Side chains at the interface of a minibinder and a fasciclin domain

The surface this binder covers lies on a fasciclin domain-containing protein from Halomonas. It is built from helices, loops and a little strand, with acidic and basic side chains surrounding a small patch of valine and leucine. The binder is a helical protein of 79 residues that meets it with its second and third helices. All structures here are modeled, and every statement about binding is a prediction drawn from them, not a measurement.

The target sequence: MKAKGLLAAGLLFSASAVCTSAAAAEGDTLWQVIQDDERLTTFATAVEASDLDERMSEEGEMTVFAATQEAFDALPEGRLDDWLSDDKTQHRRLVEVVSYHLVDGAWQPGDSNVVTTLQGTEMSVEEQDGDWQVGNATLVERDIQASNGVIHIIDAVLIPE

The starting binder: DDNVDLEELRREMREAFEILKRIALADPKSREAYRFVFEMQVFKIEFKREYPKNKEGHRIVKRYLYMIREFRAEAIAAQ

Modelled complex:
């Protein structure tokens, strides 16, 4: 009882616990944090299908703009299934899309207004009307720390041109 | 999977690494450098899908992609 009660109480008072949330413990890689977050289940599937989970487990600081489940639900019906299919053109598109969510180094709101993604093209990252815009998406949670980078949660899937 | 010539694969991956080294030494943040690494990622996943049981081939490609990324990262840090 007391151990379980302390864990429950710790969750209720987690604002005072600086470093040990279930989602972002010190030492967890970007990949570990992402695959353990229930809001990011489809994003994690897309990352794994593009084999970019290995990169998210490596050293070398990186920023991930992680799209929520709702962001994926807003895609045209069947779009994700096409990207995950055996069609080489569709699967290459998946790798492009996922790579467009990744940036070398740590980026945080206020740094630069343009970033170059691992897909190889630039994306805008700027404040508008009190909200941060990442491409055509809005930043909904920021600065989730991992051992090898930072995660920002966004409300739309980023699609490169 | 049995039809993969692993020595030929190693040679091709070494050649890819030599190409990346030249690109990254010239400008590791260039569009060309980013796109080369991206194409190697595509190659890795296509190899795994085409030869899903050739684990040694998977390890070779994974190792070289890691070396390619690390070389580029070191070149960026040296700027």
């Amino acid at each position: 009882m007391k151990a379980k009660g302390l864990l429950a109480a710790g969750l209720l008072f987690s604002a005072s616990a600086v470093c040990t949330s279930a989602a972002a413990a010190e030492g967890d890689t970007l990949w570990q944090v992402i695959q353990d977050d229930e809001r990011l289940t489809t994003f994690a599937t897309a990352v794994e299908a593009s084999d970019l989970d290995e990169r998210m487990s490596e050293e070398g600081e990186m920023t991930v703009f992680a799209a929520t489940q709702e962001a994926f639900d807003a895609l045209p019906e069947g779009r994700l299934d096409d990207w995950l299919s055996d069609d080489k053109t569709q699967h290459r598109r998946l790798v492009e899309v996922v790579s467009y969510h990744l940036v070398d180094g740590a980026w945080q709101p206020g740094d630069s207004n343009v970033v170059t993604t691992l897909q190889g093209t630039e994306m805008s990252v700027e404040e508008q009307d009190g909200d941060w815009q990442v491409g055509n998406a809005t930043l909904v949670e920021r600065d989730i720390q991992a051992s090898n980078g930072v995660i920002h949660i966004i409300d739309a899937v980023l699609i490169p041109e | 999977d049995d039809n993969v010539d692993l020595e030929e694969l190693r040679r091709e991956m070494r050649e890819a690494f030599e190409i990346l080294k030249r690109i990254a030494l010239a400008d590791p943040k260039s569009r060309e450098a980013y796109r080369f690494v991206f194409e190697m990622q595509v190659f890795k996943i296509e190899f795994k899908r085409e030869y899903p049981k050739n684990k040694e081939g998977h390890r070779i490609v994974k190792r070289y992609l890691y070396m390619i990324r690390e070389f580029r990262a070191e070149a960026i840090a040296a700027q």

Each variant is made from the template, meaning the best design so far, and is compared with it. Substitutions always refer to the binder.

What does R35Y, on the second helix, do to the starting design? Predicted affinity is lower. The binder's Arg35 forms a salt bridge with target Glu96 and a hydrogen bond to the backbone of target Gln119. The variant cannot be placed reliably, but tyrosine has no positive charge to offer the glutamate, a likely cost.

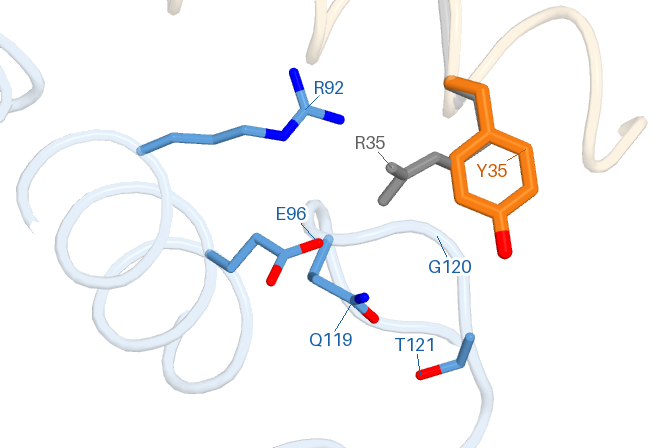
R35Y laid onto the template's pose near target Arg92, Glu96 and Gln119, with the old side chain gray, the new one orange and target residues blue. Throughout, dashed lines are the polar contacts of just the one model drawn; the text goes by what most predictions agree on, which may be fewer bonds.

How do E39N and I45L fare together? They give a much lower predicted affinity. In the template, Glu39 pairs with target Arg92, while Ile45 rests against target Ser50, Asp51 and His91. With no dependable model of the new complex, the loss cannot be divided between them.

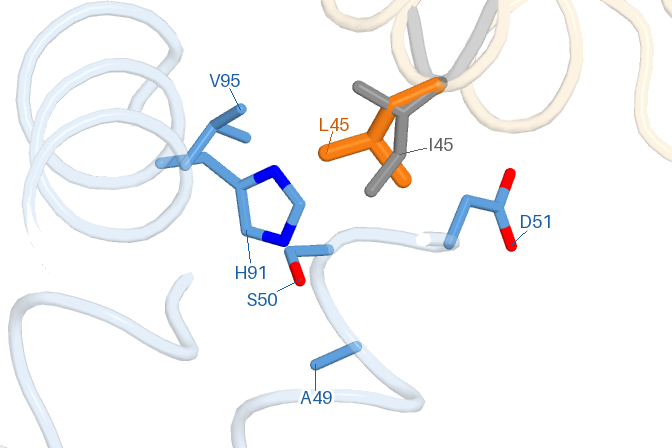
I45L laid onto the template's pose, beside target Ser50, Asp51 and His91.

And E39A on its own? Predicted affinity is far lower, and the binder's placement is uncertain. Alanine cannot form the salt bridge to target Arg92, which suggests that this arginine needs an acidic partner.

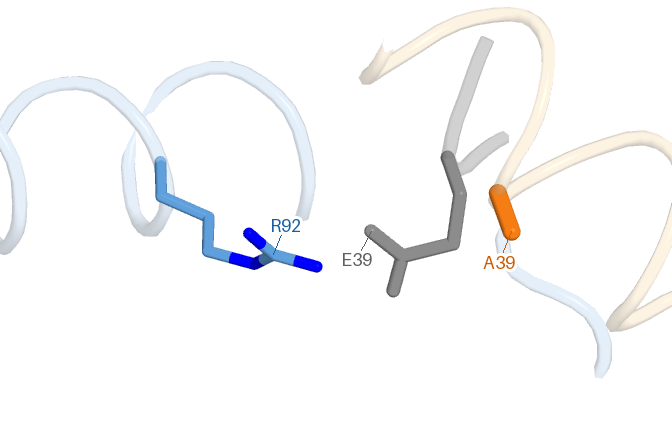
E39A beside target Arg92.

What if E39A comes with K62E? Again the predicted affinity is much lower. Lys62, on the binder's third helix, lies against target Glu54, where another acid might be repelled. No reliable pose emerges, and since E39A is so costly alone, we learn only that K62E does not rescue it.

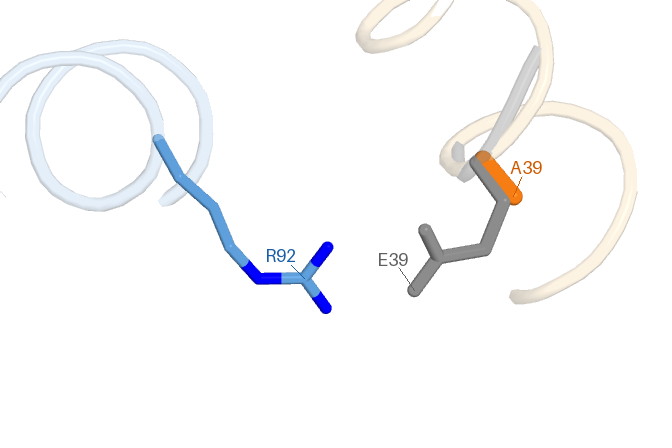
E39A near target Arg92, with the variant laid onto the template's pose.

Where does Y34R with R72H take us? To a higher predicted affinity. The binder's Arg34 keeps the tyrosine's contacts with target Thr116 and Gly120 but not Thr117, and His72 gives up a salt bridge to target Asp104. As the binder shifts, its Gln41 also loses hydrogen bonds to the target backbone. These losses do not explain the gain, and neither substitution can take sole credit. Both enter the template.

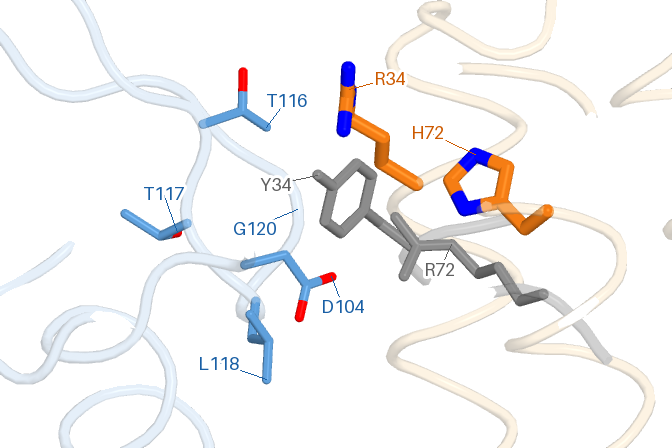
Y34R and R72H with target Asp104, Thr116, Thr117 and Gly120.

What should we expect from R69V, on the third helix? Predicted affinity falls. The binder's Arg69 sits near target Arg55, so removing its charge might seem a relief, yet valine finds no lasting contact and the binder moves. Neighboring like charges are evidently too little to judge a residue by.

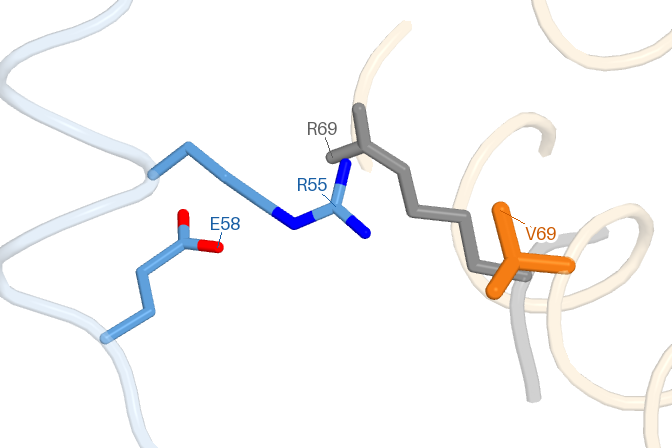
R69V near target Arg55 and Glu58.

What about R34H? Predicted affinity is higher, and His34 is carried forward. Histidine touches target Thr116 and Gly120 just as arginine does, with some shift in pose, so the contacts leave the gain unexplained. A compact ring may simply suit these strand residues better than a long, flexible chain.

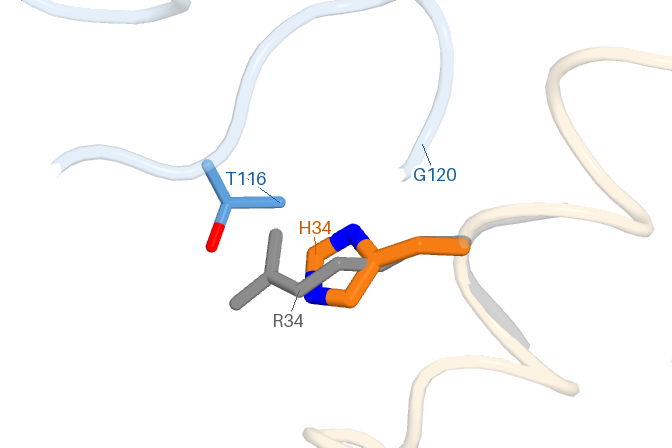
R34H against target Thr116 and Gly120.

How does the middle of the second helix respond to F38M? Predicted affinity is much lower. The binder's Phe38 nestles among target Val95, Glu96, Ser99 and Gln119. Methionine misses Ser99, and in the shifted complex the binder's Arg35 loses its bridge to Glu96. A flexible hydrophobic chain seems a poor stand-in for the flat ring.

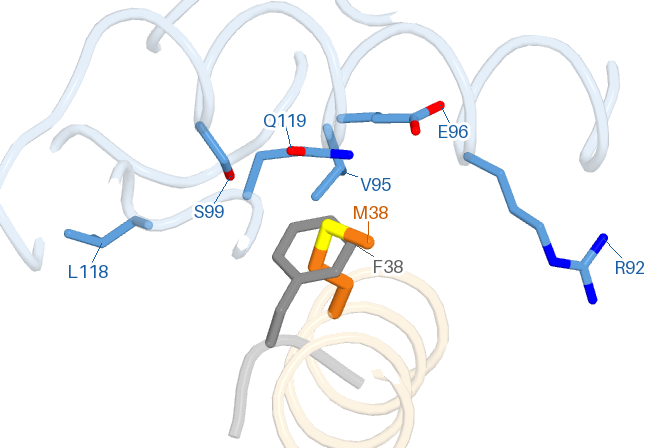
F38M among target Val95, Glu96, Ser99 and Gln119.

What happens with F38A? Predicted affinity drops steeply. No trustworthy pose is found, and a methyl group presumably leaves most of the ring's space beside target Val95 empty.

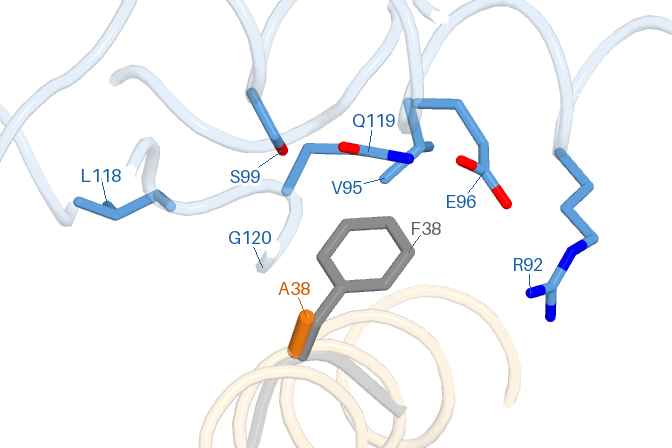
F38A laid onto the template's pose, with target Val95, Glu96, Ser99 and Gln119.

Now take F38I with R49L: which way does it go? Far lower in predicted affinity, with the binder's position unresolved. Branched isoleucine replaces the ring, and leucine cannot make the hydrogen bond that the binder's Arg49 gives target His91. Either change could contribute.

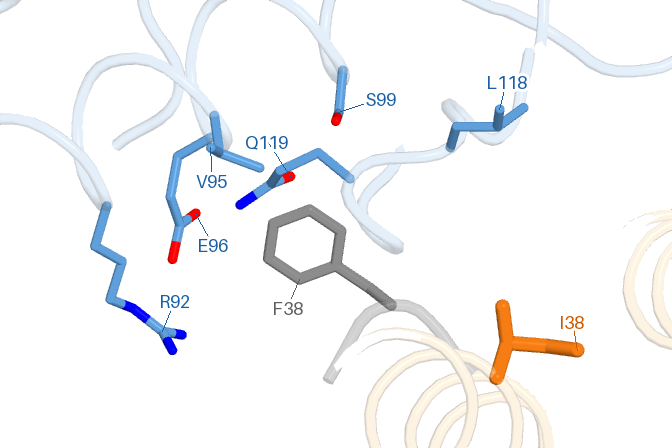
F38I laid onto the template's pose, near target Val95, Ser99 and Leu118.

And F38Q? Predicted affinity is again much lower. The binder adopts a different pose, in which glutamine only grazes the target around Val95, Ser99 and Leu118. Taken together, the replacements suggest that this site rewards both the shape and the nonpolar face of phenylalanine.

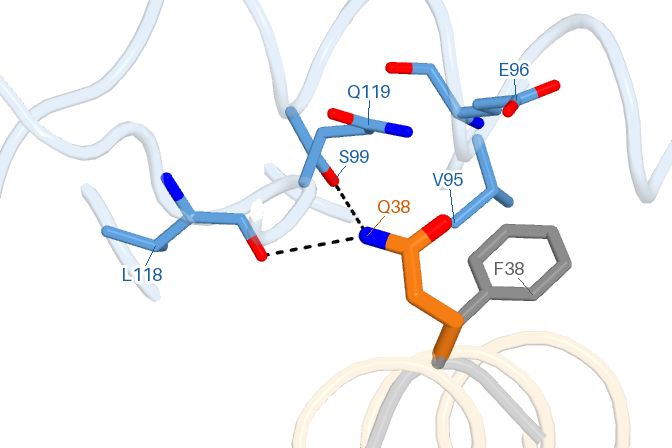
F38Q with the old binder laid onto the new pose, near target Val95, Ser99 and Leu118.

What comes of combining E39D and I45Y? A large fall in predicted affinity. Aspartate keeps the charge but is one carbon shorter, and the bridge to target Arg92 disappears. The binder's Tyr45 hydrogen-bonds to target His91, replacing isoleucine's contacts with target Asp51 and Val95. The lost bridge is a plausible cause, although the tyrosine may share the blame.

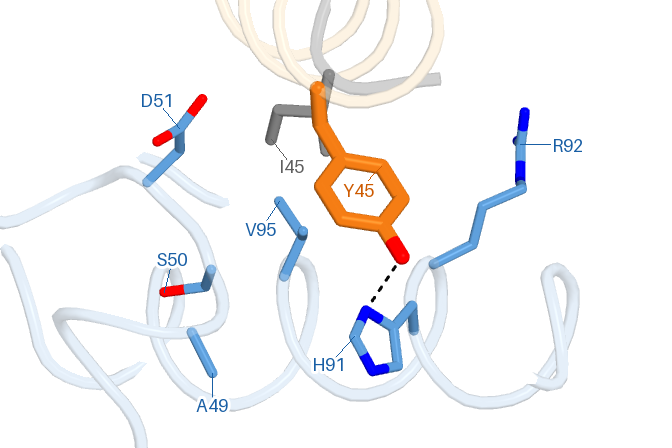
I45Y with target Asp51, His91 and Val95.

How does R31K compare? Predicted affinity is about the same, and the template stays. The binder's Arg31 leans on target Thr121, whereas lysine just brushes that residue and Gly120. This contact at the end of the interface probably contributes little.

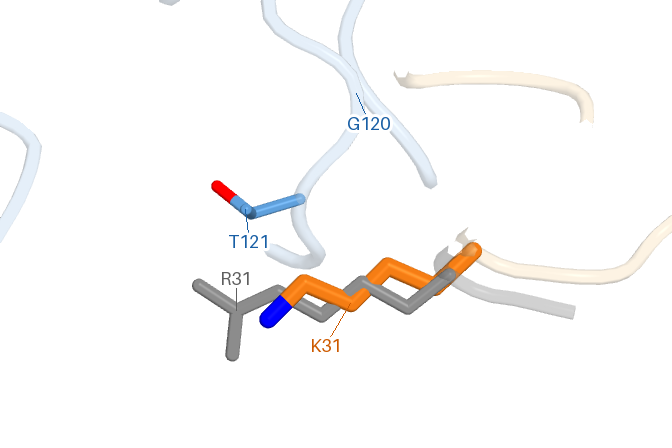
R31K beside target Gly120 and Thr121.

What does R49L do by itself? It leaves predicted affinity much lower. Leucine still touches target His91 but cannot hydrogen-bond to it, and the shifted binder loses the bridge from its Arg35 to target Glu96. Backbone hydrogen bonds from the binder's Gln41 to target Ser50 and Asp51 return, apparently without compensating.

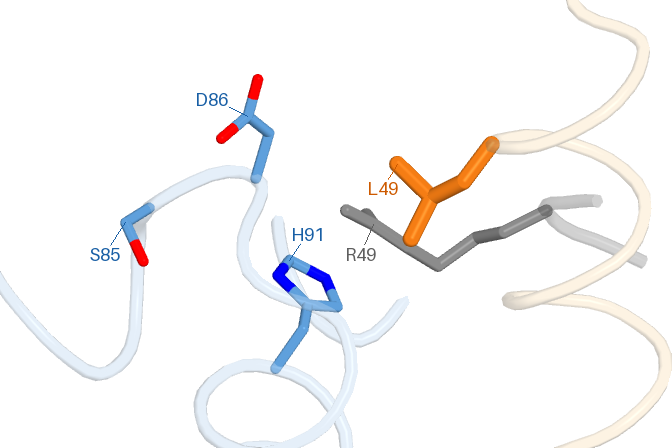
R49L near target Ser85, Asp86 and His91.

What of R35K together with R49S? Predicted affinity is lower. The binder's Lys35 keeps the hydrogen bond to the backbone of target Gln119 but not the bridge to Glu96, and Ser49 makes no stable contact. Both losses may matter, though they do not explain why this pair costs less than R49L alone.

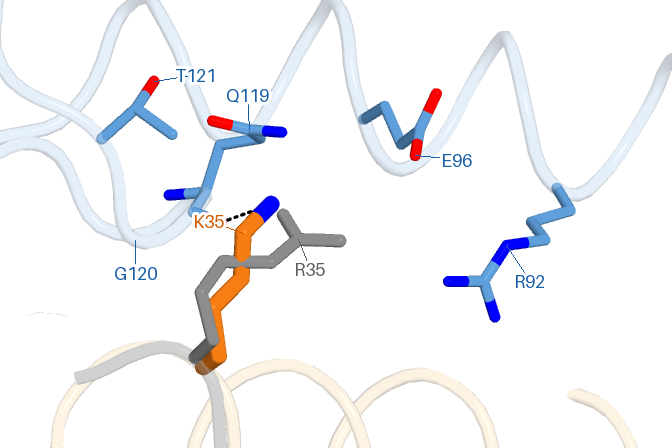
R35K with target Glu96, Gln119 and Gly120.

How does R49Y turn out? Here too predicted affinity is lower. The ring lies along target Asp86, Lys88 and His91, but the hydrogen bond to His91 is gone, as is the bridge from the binder's Arg35 to target Glu96. Broader contact does not seem to replace those polar links.

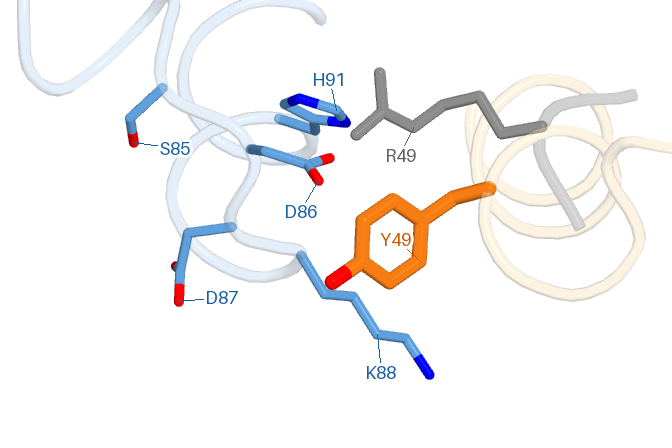
R49Y beside target Asp86, Lys88 and His91.

What follows from K44Y? Predicted affinity is higher, and Tyr44 joins the template. A salt bridge to target Glu54 becomes a hydrogen bond. With the accompanying shift, the binder's Phe38 reaches target Leu118, Ile45 meets target Leu52, and Arg69 pairs with target Glu58. The benefit may come from this better seating as much as from the tyrosine's own bond.

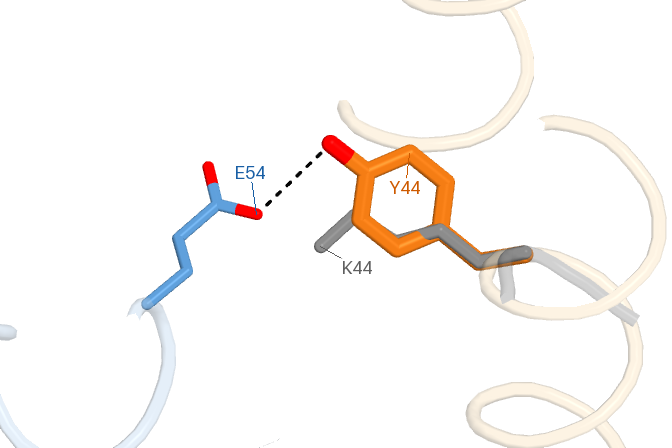
K44Y beside target Glu54.

Where do R31T and E39Q leave us? Predicted affinity is essentially unchanged, and neither is kept. The binder's Thr31 only skims target Gly120 and Thr121, and Gln39 loses the bridge to target Arg92. However, the binder's Glu46 now pairs with that arginine, which may be why giving up Glu39 is tolerated here.

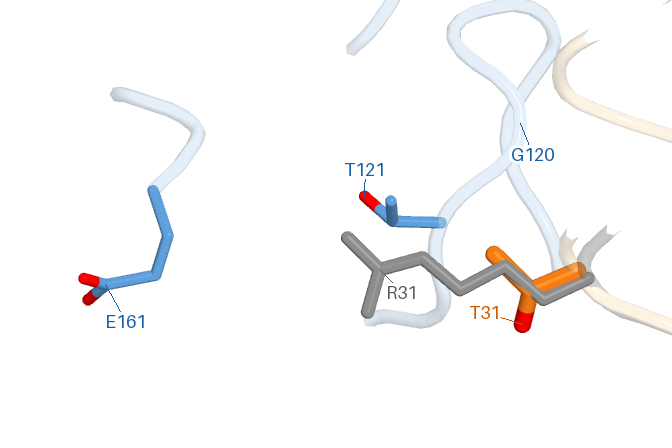
R31T near target Gly120 and Thr121.

The best design is therefore the K44Y variant, which differs from the start by Y34H, K44Y and R72H. Its predicted affinity is far higher than that of the start, and its interface is modeled with confidence.

Its sequence: DDNVDLEELRREMREAFEILKRIALADPKSREAHRFVFEMQVFYIEFKREYPKNKEGHRIVKRYLYMIREFHAEAIAAQ

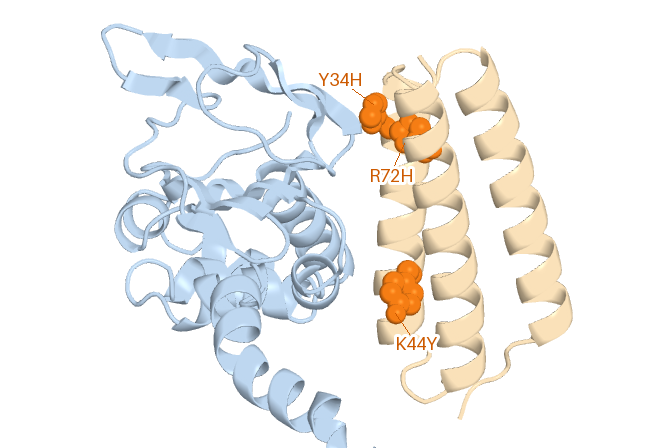
The whole final complex, with the target pale blue, the binder pale orange, and the side chains from Y34H, K44Y and R72H as orange spheres.

So what does this target want from a binder? The predictions favor a helix that sets Phe38 against target Val95, Ser99 and Leu118, with Ile45 nearby on target Leu52 and Val95, although Ile45 is never varied alone. Around that center they favor long polar side chains: Arg35 for target Glu96 and Gln119, Arg49 for target His91, and a glutamate within reach of target Arg92, normally Glu39. Toward the edges of the binder's footprint they prefer His34 against the target's strands, Tyr44 at target Glu54 and Arg69 near target Glu58, while position 31 is forgiving.

They weigh against putting a small, flexible or polar residue in place of the binder's Phe38, trading its arginines at 35, 49 or 69 for hydrophobic or aromatic side chains, and leaving target Arg92 without an acidic partner.